# Reading an antibody interface with a PilZ domain protein

The target, a Sphingomonas PilZ domain-containing protein: MSRAPRVDVEFLVMLIAADGHETQVVIRDLSASGFRIEHSDDLQAGDLVTLRLDKGRTVHARIQWSLGNEAGGQFLDRDLLASPTVGAT

The starting antibody Fv: VH: QVQLQQSGAELARPGASVKLSCKASGYTFLKYSISWVKQRTGQGLEWIGENIPLLDVVYHNEKFRGKATLTADKSSSTAYVQLSSLTSEDSAVYFCARAPLFDTIEYWGQGTLVTVSA VL: DVLMTQTPLSLPVSLGDQASISCRSSQSLLYSDGKTYLEWYLQKPGQSPKLLIYKVSNRFSGVPDRFSGSGSGTDFTLKISRVEAEDLGVYYCFQDLNNQGTFGGGTKLEIK

Folding the sequences together gives this model.
């Protein structure tokens, strides 16, 4: 129980870069702390991104590593994930 | 067999707190979210919130922020709702329900009756 | 919050009748992915709710084909082509866009 469990998934989601550029990516695994994605964009370690999940759910993250068409990221402050943007359209 | 087994009926006094449980079995707990829904006697359904245990994320109906606290214990595959500062308006049946992550609620527990009386 | 208004509140029917239940949302339920997120649930007397229809018109597993959903934008309809006794109970529409769930007020389907 000392590490957050990770689950293998295949979620097609929208990644939003800091400049507002949107691309589709595939989440390959998830945990409470982070994720691994497959992408065709130019992501760099340190990048701040937003993942837009189904039904307008968003999470904020920082890219921790990028290698080839894969990248790993860490979710930012968990309070930011309890989004005050609920209900906005 | 998929089961959401909810804890037994609660009788409480105004001002107290209660913690209701929803034990999941028959599926991979972390691949699903747990939502909580309130139903007062003879009335409709009210959405309380959604807990995503895999991500340690909770989404709340603002009406219930501060009233209802959603938690989960991943090791026991159990979700909880704690109701604080109880009043007679909290007397209701409380349902838990599961959905695949980011998807539709598809399976419901049997409900737990909470009765708040002086 | 998205307000969900159901009509009628009570729908008395004879067995074998067609029934039609309306749900109206205060905002469009069409999301930017081109899909509309509207569900229907049935709560039979003394039971927990059960999923009938998801994303407007898709029947959940095990739901008879006499149930059909339709609609778009803000206006949605659940139809039952031939009401059976097992269909009696309260029907709720539901949406949960943008991390906020809202149920309609319910429509009670009952014997005339």
């Amino acid at each position: 129980m000392s590490r957050a469990p990770r689950v293998d998934v295949e979620f097609l989601v929208m990644l939003i870069a800091a400049d507002g550029h949107e691309t589709q990516v595939v989440i390959r695994d998830l945990s409470a702390s982070g994720f691994r994605i497959e992408h065709s964009d130019d992501l760099q370690a340190g990048d701040l991104v937003t993942l837009r999940l189904d039904k307008g759910r968003t999470v904020h993250a920082r890219i921790q590593w990028s290698l080839g068409n894969e990248a790993g990221g860490q979710f930012l402050d968990r309070d930011l994930l309890a989004s005050p943007t609920v209900g906005a359209t | 067999q998929v089961q959401l087994q909810q804890s037994g009926a609660e009788l409480a006094r105004p001002g107290a707190s209660v913690k209701l449980s929803c034990k999941a079995s028959g599926y991979t707990f972390l691949k699903y979210s747990i939502s909580w829904v309130k139903q007062r006697t003879g009335q409709g359904l009210e959405w309380i919130g959604e807990n995503i245990p895999l991500l340690d994320v909770v989404y709340h109906n603002e009406k219930f922020r501060g009233k209802a606290t959603l938690t989960a214990d991943k090791s026991s595959s159990t979700a909880y709702v704690q109701l604080s500062s109880l009043t007679s308006e909290d007397s209701a049946v409380y349902f838990c329900a599961r959905a695949p992550l980011f998807d539709t609620i598809e399976y419901w527990g049997q409900g737990t009756l909470v009765t708040v009386s002086a | 919050d998205v307000l969900m208004t159901q009509t009628p509140l009570s729908l008395p029917v004879s067995l074998g009748d067609q029934a039609s239940i309306s749900c109206r949302s205060s905002q469009s339920l069409l999301y930017s992915d081109g899909k509309t997120y509207l569900e229907w649930y049935l709560q039979k007397p003394g039971q927990s709710p059960k999923l009938l229809i998801y994303k407007v018109s898709n029947r959940f597993s095990g739901v008879p084909d006499r149930f059909s959903g339709s609609g778009s934008g803000t206006d949605f309809t659940l139809k039952i082509s031939r009401v059976e006794a097992e269909d009696l109970g309260v029907y709720y529409c539901f949406q949960d866009l943008n991390n906020q769930g809202t149920f309609g007020g319910g429509t009670k389907l009952e014997i005339k």

The site combines nonpolar residues, including V7, F11, L30 and L81, with a basic stretch around K55 and R57. Antibody residues are marked HC (heavy chain) or LC (light chain) and numbered sequentially along each chain; unmarked residues are the target's. All structures and outcomes are computed predictions, with nothing measured at the bench.

## LC Y to Q at position 31

What happens when a flexible amide replaces this CDR-L1 ring?

Predicted affinity is higher, and this variant becomes the working design. Glutamine still touches K55 but gives up tyrosine's packing and hydrogen bond with G56, while LC L97 and LC N98 lose contacts with K55. These losses do not explain the gain.

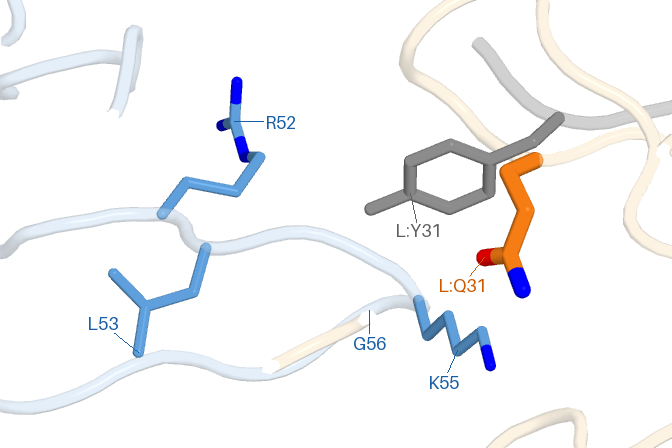
LC Y (gray) to Q (orange) at position 31, with target residues including K55 and G56 in blue. Only one of the repeated predictions is pictured each time, with dashes for its possible hydrogen bonds; the text follows the consensus of the predictions, so the two can differ.

## HC L to H at position 54, HC F to M at position 102, LC N to E at position 99

How do these CDR-H2, CDR-H3 and CDR-L3 mutations fare?

The variant ranks far lower and cannot be placed reliably. Previously, HC L54 met V7 and L30, HC F102 lay against F11, L53 and R57, and LC N99 hydrogen-bonded to R57. No mutation can be singled out.

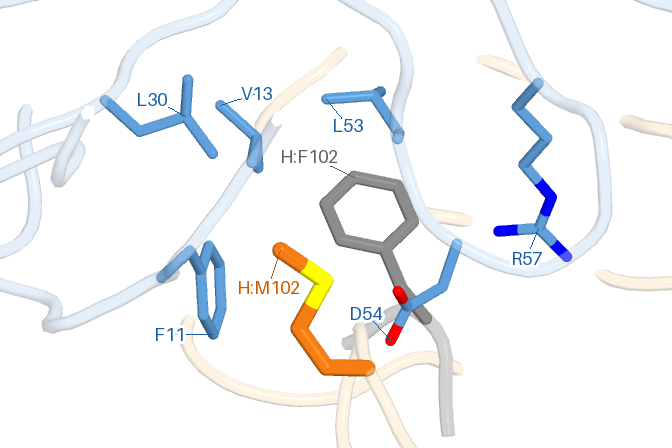
HC F to M at position 102, overlaid on the earlier pose near F11, L53 and R57.

## HC L to F at position 55, HC V to I at position 57, LC Q to Y at position 31

What does a bulkier CDR-H2 do alongside the original CDR-L1 tyrosine?

It is predicted to bind worse. HC F55 reaches beyond L30 to S31, F75 and L81 but loses a backbone hydrogen bond to R78. HC I57 stays on L81, and LC Y31 only grazes G56. Undoing the glutamine mutation may contribute.

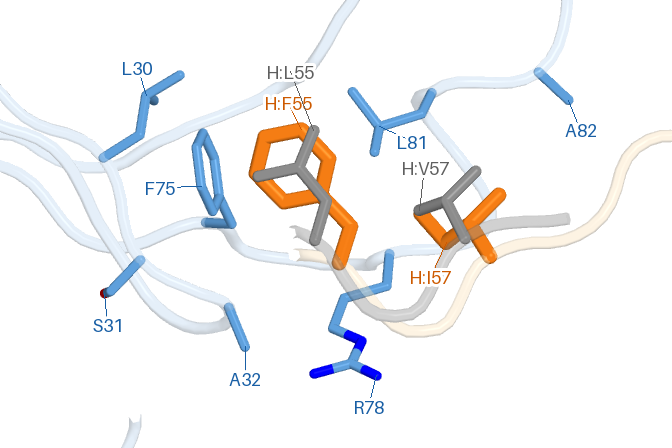
HC L to F at position 55 and V to I at position 57, near L30, F75 and L81.

## HC V to I at position 57

What does this slightly larger side chain do alone?

Predicted affinity holds steady. Isoleucine keeps L81 and adds A82, apparently to little effect, so valine stays.

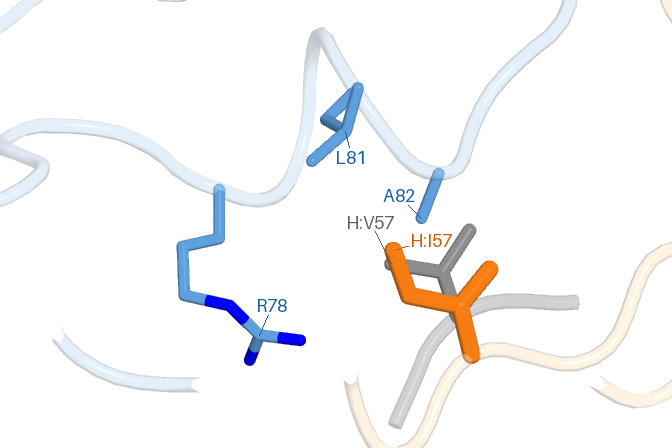
HC V to I at position 57, beside L81 and A82.

## HC K to R at position 31

Does the choice of basic residue matter in CDR-H1?

The two rank about equally, and lysine stays. Both rest against V7, though arginine also hydrogen-bonds to the D8 backbone.

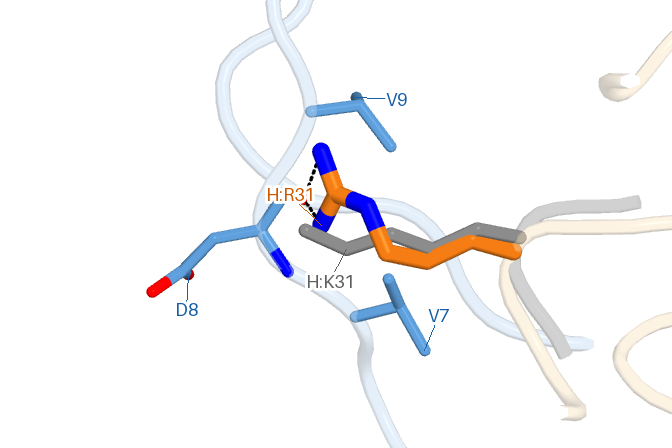
HC K to R at position 31, beside V7 and D8.

## HC L to G at position 54, HC L to I at position 55, LC D to V at position 96

What follows from reshaping CDR-H2 and removing a CDR-L3 charge?

Predicted affinity is far lower, with no dependable pose. Glycine cannot reproduce leucine's packing against V7 and L30, nor valine the salt bridge to K55. Either loss could matter, as could the altered HC 55 side chain beside L30.

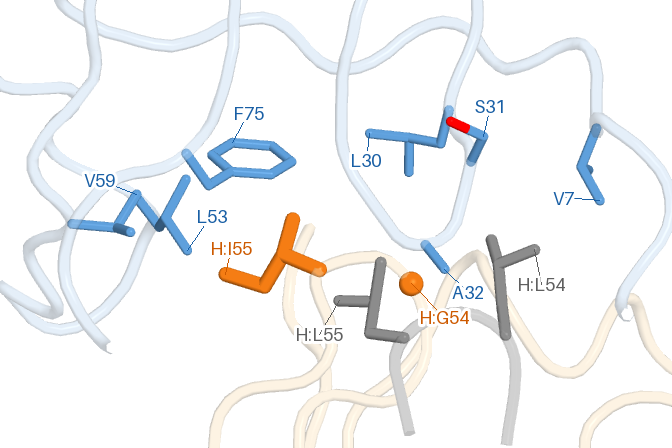
HC L to G at position 54 and L to I at position 55, near V7 and L30.

## HC T to R at position 104

How does an added positive charge in CDR-H3 fare?

The ranking barely moves, and threonine stays. Neither residue touches the target consistently, although LC Y37 gains contact with D54.

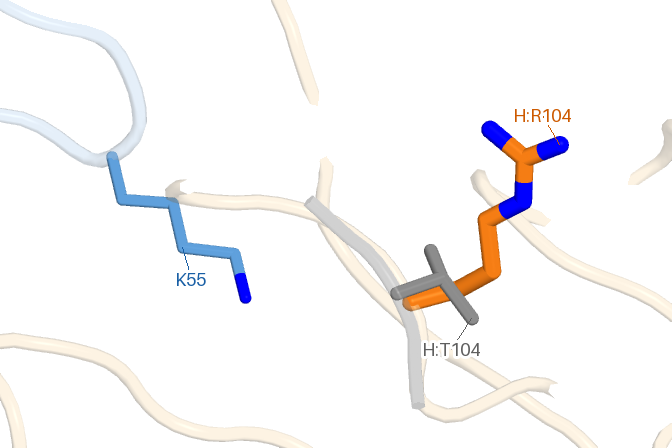
HC T to R at position 104, with K55.

## HC V to I at position 58

Does extra bulk at this CDR-H2 position matter?

The variant is predicted to bind about as well, probably because neither side chain steadily engages the target. Valine remains.

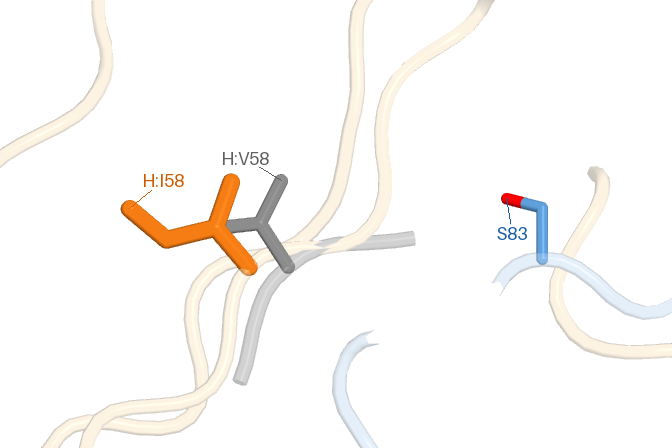
HC V to I at position 58, with S83.

## HC L to G at position 54

What if only this CDR-H2 side chain is removed?

The variant ranks lower. Packing against V7 and L30 disappears along with the backbone hydrogen bond to A32, the pose shifts, and HC L30 leaves P5. Leucine seems to anchor the loop on this nonpolar patch.

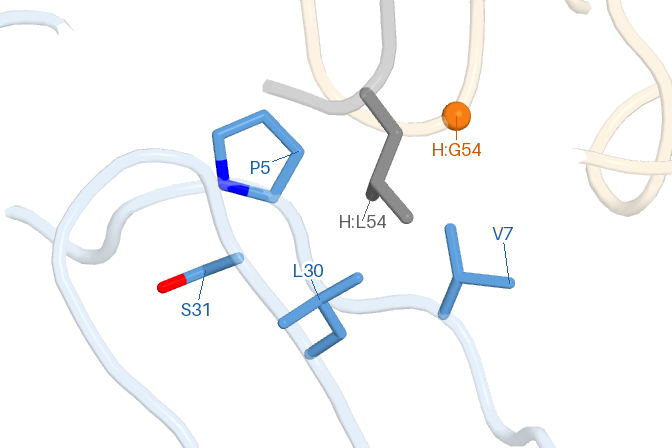
HC L to G at position 54, near P5, V7 and L30.

## HC L to I at position 54

How does leucine's isomer compare?

Predicted affinity is essentially unchanged, and leucine stays. Isoleucine keeps V7 and the A32 hydrogen bond while trading L30 for P5, R6 and S31. Nonpolar bulk appears to matter more than exact shape.

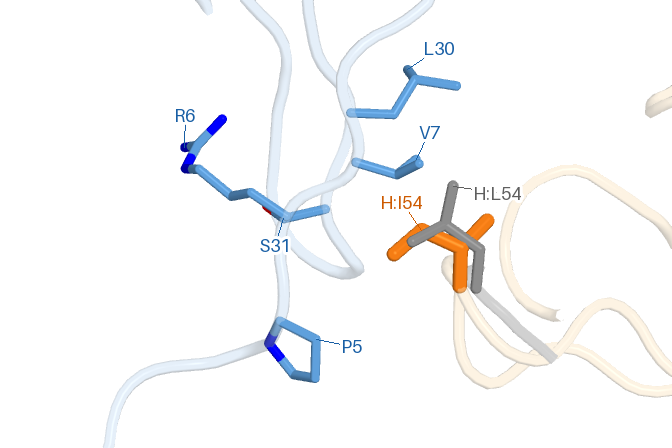
HC L to I at position 54, near P5, R6, V7 and S31.

## HC L to R at position 55, HC T to K at position 104, LC D to N at position 96

How does a more positive binding surface fare?

It ranks far lower, and its pose is uncertain. Arginine replaces a leucine that lay against L30, and asparagine lacks the charge that paired with K55; HC T104 had no stable contact. Added positive charge may suit this partly basic site poorly.

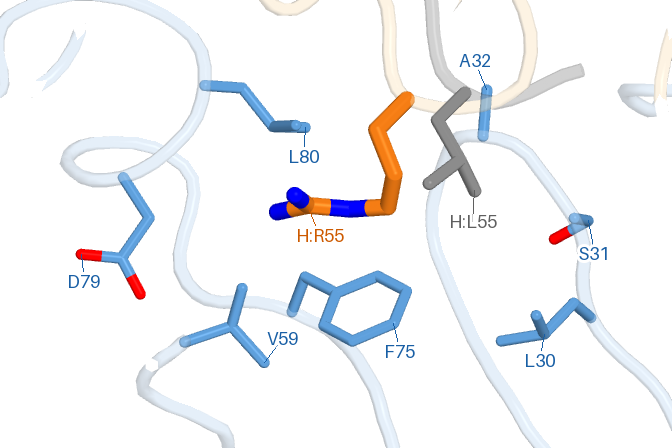
HC L to R at position 55, near L30 and F75.

## HC L to I at position 55, LC Q to Y at position 31, LC L to Y at position 97

What comes of pairing a CDR-H2 isoleucine with these light-chain tyrosines?

Predicted affinity is far higher, making this the working design. HC I55 adds S31 and F75 to its L30 contact. LC Y97 lies against K55 and G56, where leucine had no lasting contact, while LC Y31 is disengaged.

The pose shifts: HC W47 meets R57, HC Y59 moves its hydrogen bond from the L81 backbone to that of T58, and LC D96 loses its K55 salt bridge. Better packing on both chains plausibly helps, but the mutations' contributions are not separated here.

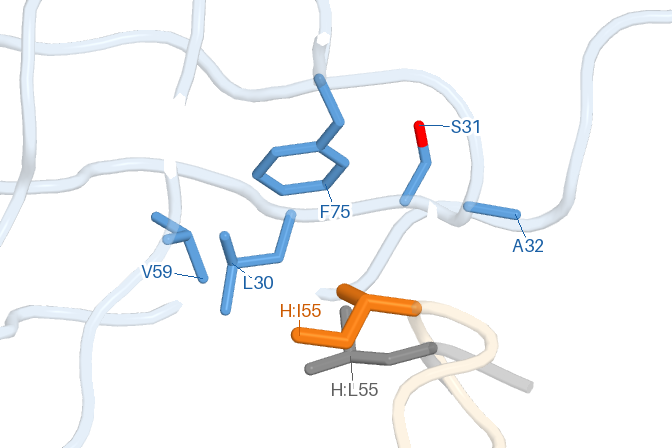
HC L to I at position 55, near L30, S31 and F75.

## HC V to I at position 57, HC L to I at position 101, HC D to T at position 103

How do these beta-branched residues in CDR-H2 and CDR-H3 fare?

The variant is predicted to bind worse. In a shifted pose, HC I57 trades L81 for V59, F75 and L80. HC I101 loses F11, HC T103 loses the backbone hydrogen bond to K55, and HC F102 and LC N99 lose interactions with R57. These losses seem to outweigh new CDR-H2 contacts.

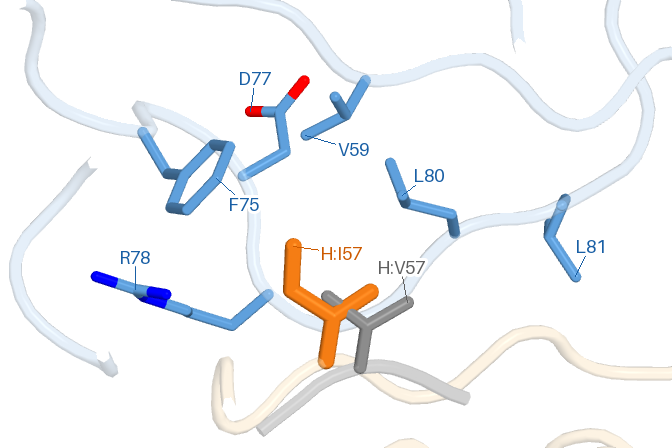
HC V to I at position 57, near V59, F75 and L80.

## HC Y to F at position 59, LC Y to I at position 97, LC G to R at position 101

What if CDR-H2 sheds a hydroxyl while CDR-L3 changes shape and charge?

Predicted affinity is far lower. The pose moves, and HC F59 keeps R57 but loses L81 and the T58 hydrogen bond. LC I97 merely brushes K55, while LC R101 brings a positive charge near R57, suggesting repulsion.

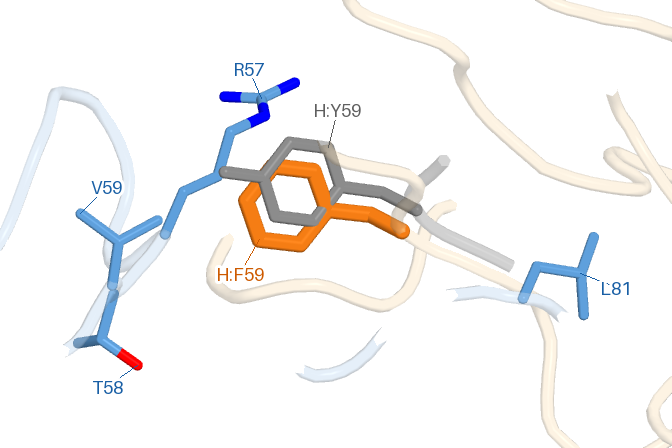
HC Y to F at position 59, near R57, T58 and L81.

## LC N to Q at position 98

Does a longer amide in CDR-L3 matter?

It ranks about level, so asparagine stays. Glutamine adds contact with G56 and keeps the K55 hydrogen bond, which runs between backbones and uses neither side chain.

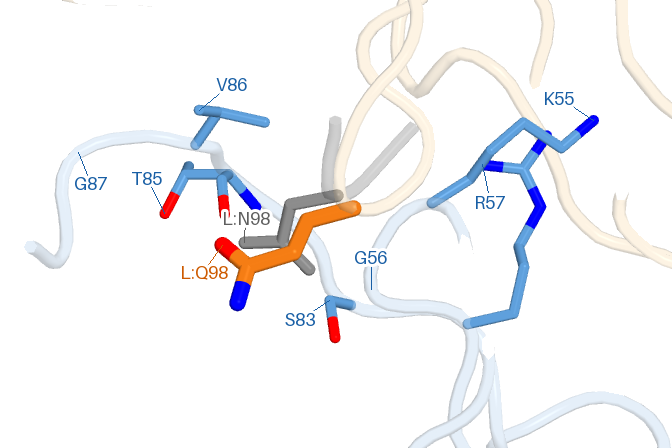
LC N to Q at position 98, beside K55 and G56.

## HC D to S at position 56

What does removing this CDR-H2 charge do?

Predicted affinity hardly changes, and aspartate stays. It only skims A32 and R78, and serine only A32, suggesting a peripheral position.

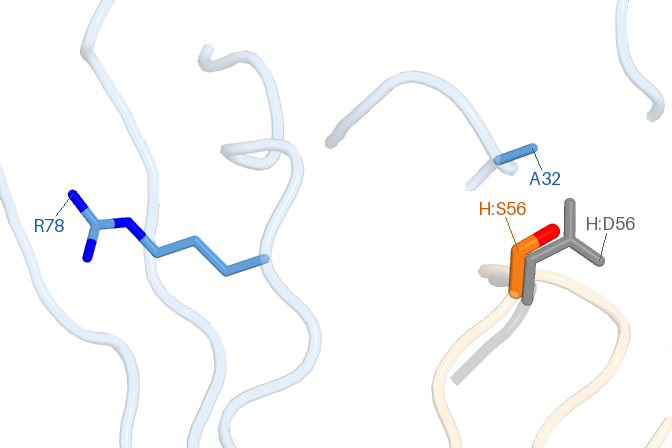
HC D to S at position 56, beside A32 and R78.

## HC L to T at position 30, HC V to I at position 57, HC Y to L at position 59

How do these CDR-H1 and CDR-H2 mutations combine?

The variant is predicted to bind far worse. HC T30 loses P5, HC I57 moves to V59 and F75, and HC L59 gives up T58 and L81. In the shifted pose, R57 loses interactions with HC W47, HC F102 and LC N99, which may explain the drop.

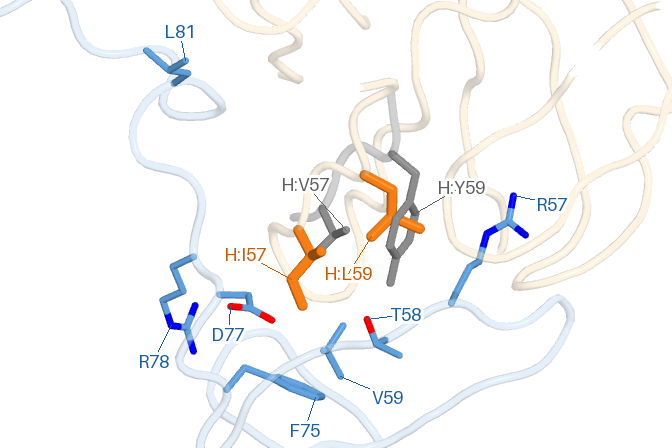
HC Y to L at position 59 and V to I at position 57, near R57, T58 and F75.

## LC Y to R at position 97

What happens when arginine replaces this CDR-L3 ring?

This single mutation ranks far lower. Tyrosine's packing against K55 and G56 gives way to glancing contact with K55 and R57, both positive like arginine. HC W47 leaves R57, and LC K35 loses its D54 salt bridge. Lost packing and repulsion are both plausible causes.

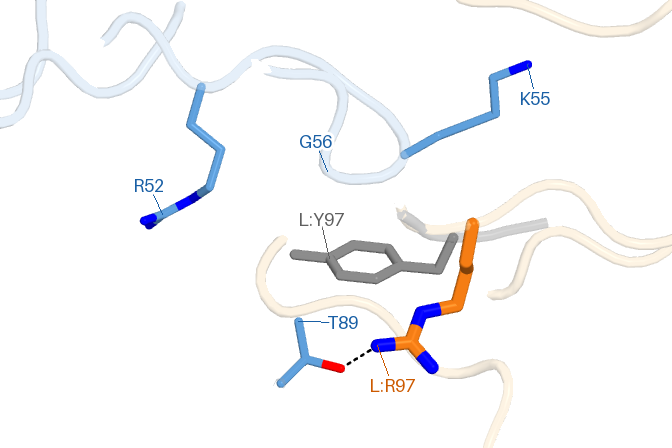
LC Y to R at position 97, near K55 and G56.

## What this target wants

The best design differs from the start by HC L to I at position 55 and LC L to Y at position 97, with LC 31 back to tyrosine. It ranks far higher than the start, and its modelled interface is moderately confident.

Its sequence: VH: QVQLQQSGAELARPGASVKLSCKASGYTFLKYSISWVKQRTGQGLEWIGENIPLIDVVYHNEKFRGKATLTADKSSSTAYVQLSSLTSEDSAVYFCARAPLFDTIEYWGQGTLVTVSA VL: DVLMTQTPLSLPVSLGDQASISCRSSQSLLYSDGKTYLEWYLQKPGQSPKLLIYKVSNRFSGVPDRFSGSGSGTDFTLKISRVEAEDLGVYYCFQDYNNQGTFGGGTKLEIK

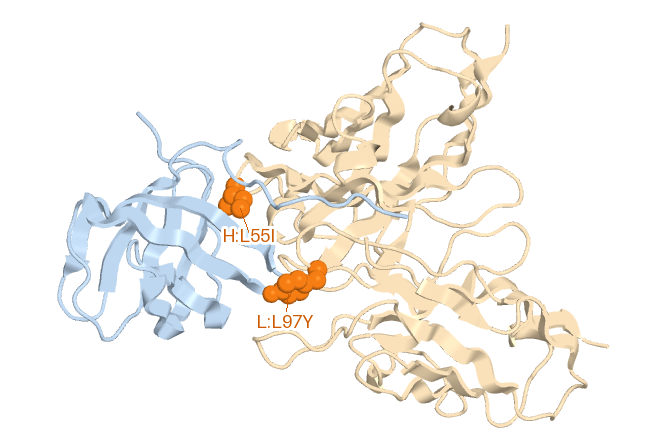
The final complex, with the target pale blue, the antibody pale orange and the changed side chains as orange spheres.

The predictions favor nonpolar bulk against V7, L30 and F75: leucine or isoleucine at HC 54 and, in the best combination, isoleucine at HC 55. HC L101 and HC F102 cover F11, though neither is tested alone.

Around K55 to T58, they favor aromatic and acidic partners. Tyrosine at LC 97 has the most direct support. HC Y59 offers R57 a ring and T58 a hydrogen bond, and HC E50 and LC D96 supply salt bridges, but these roles rest on modelled contacts or combined mutations.

They disfavor glycine at HC 54, new positive charge near K55 and R57, and combinations that strip R57 of its partners. Extra contacts alone do not reliably raise predicted affinity.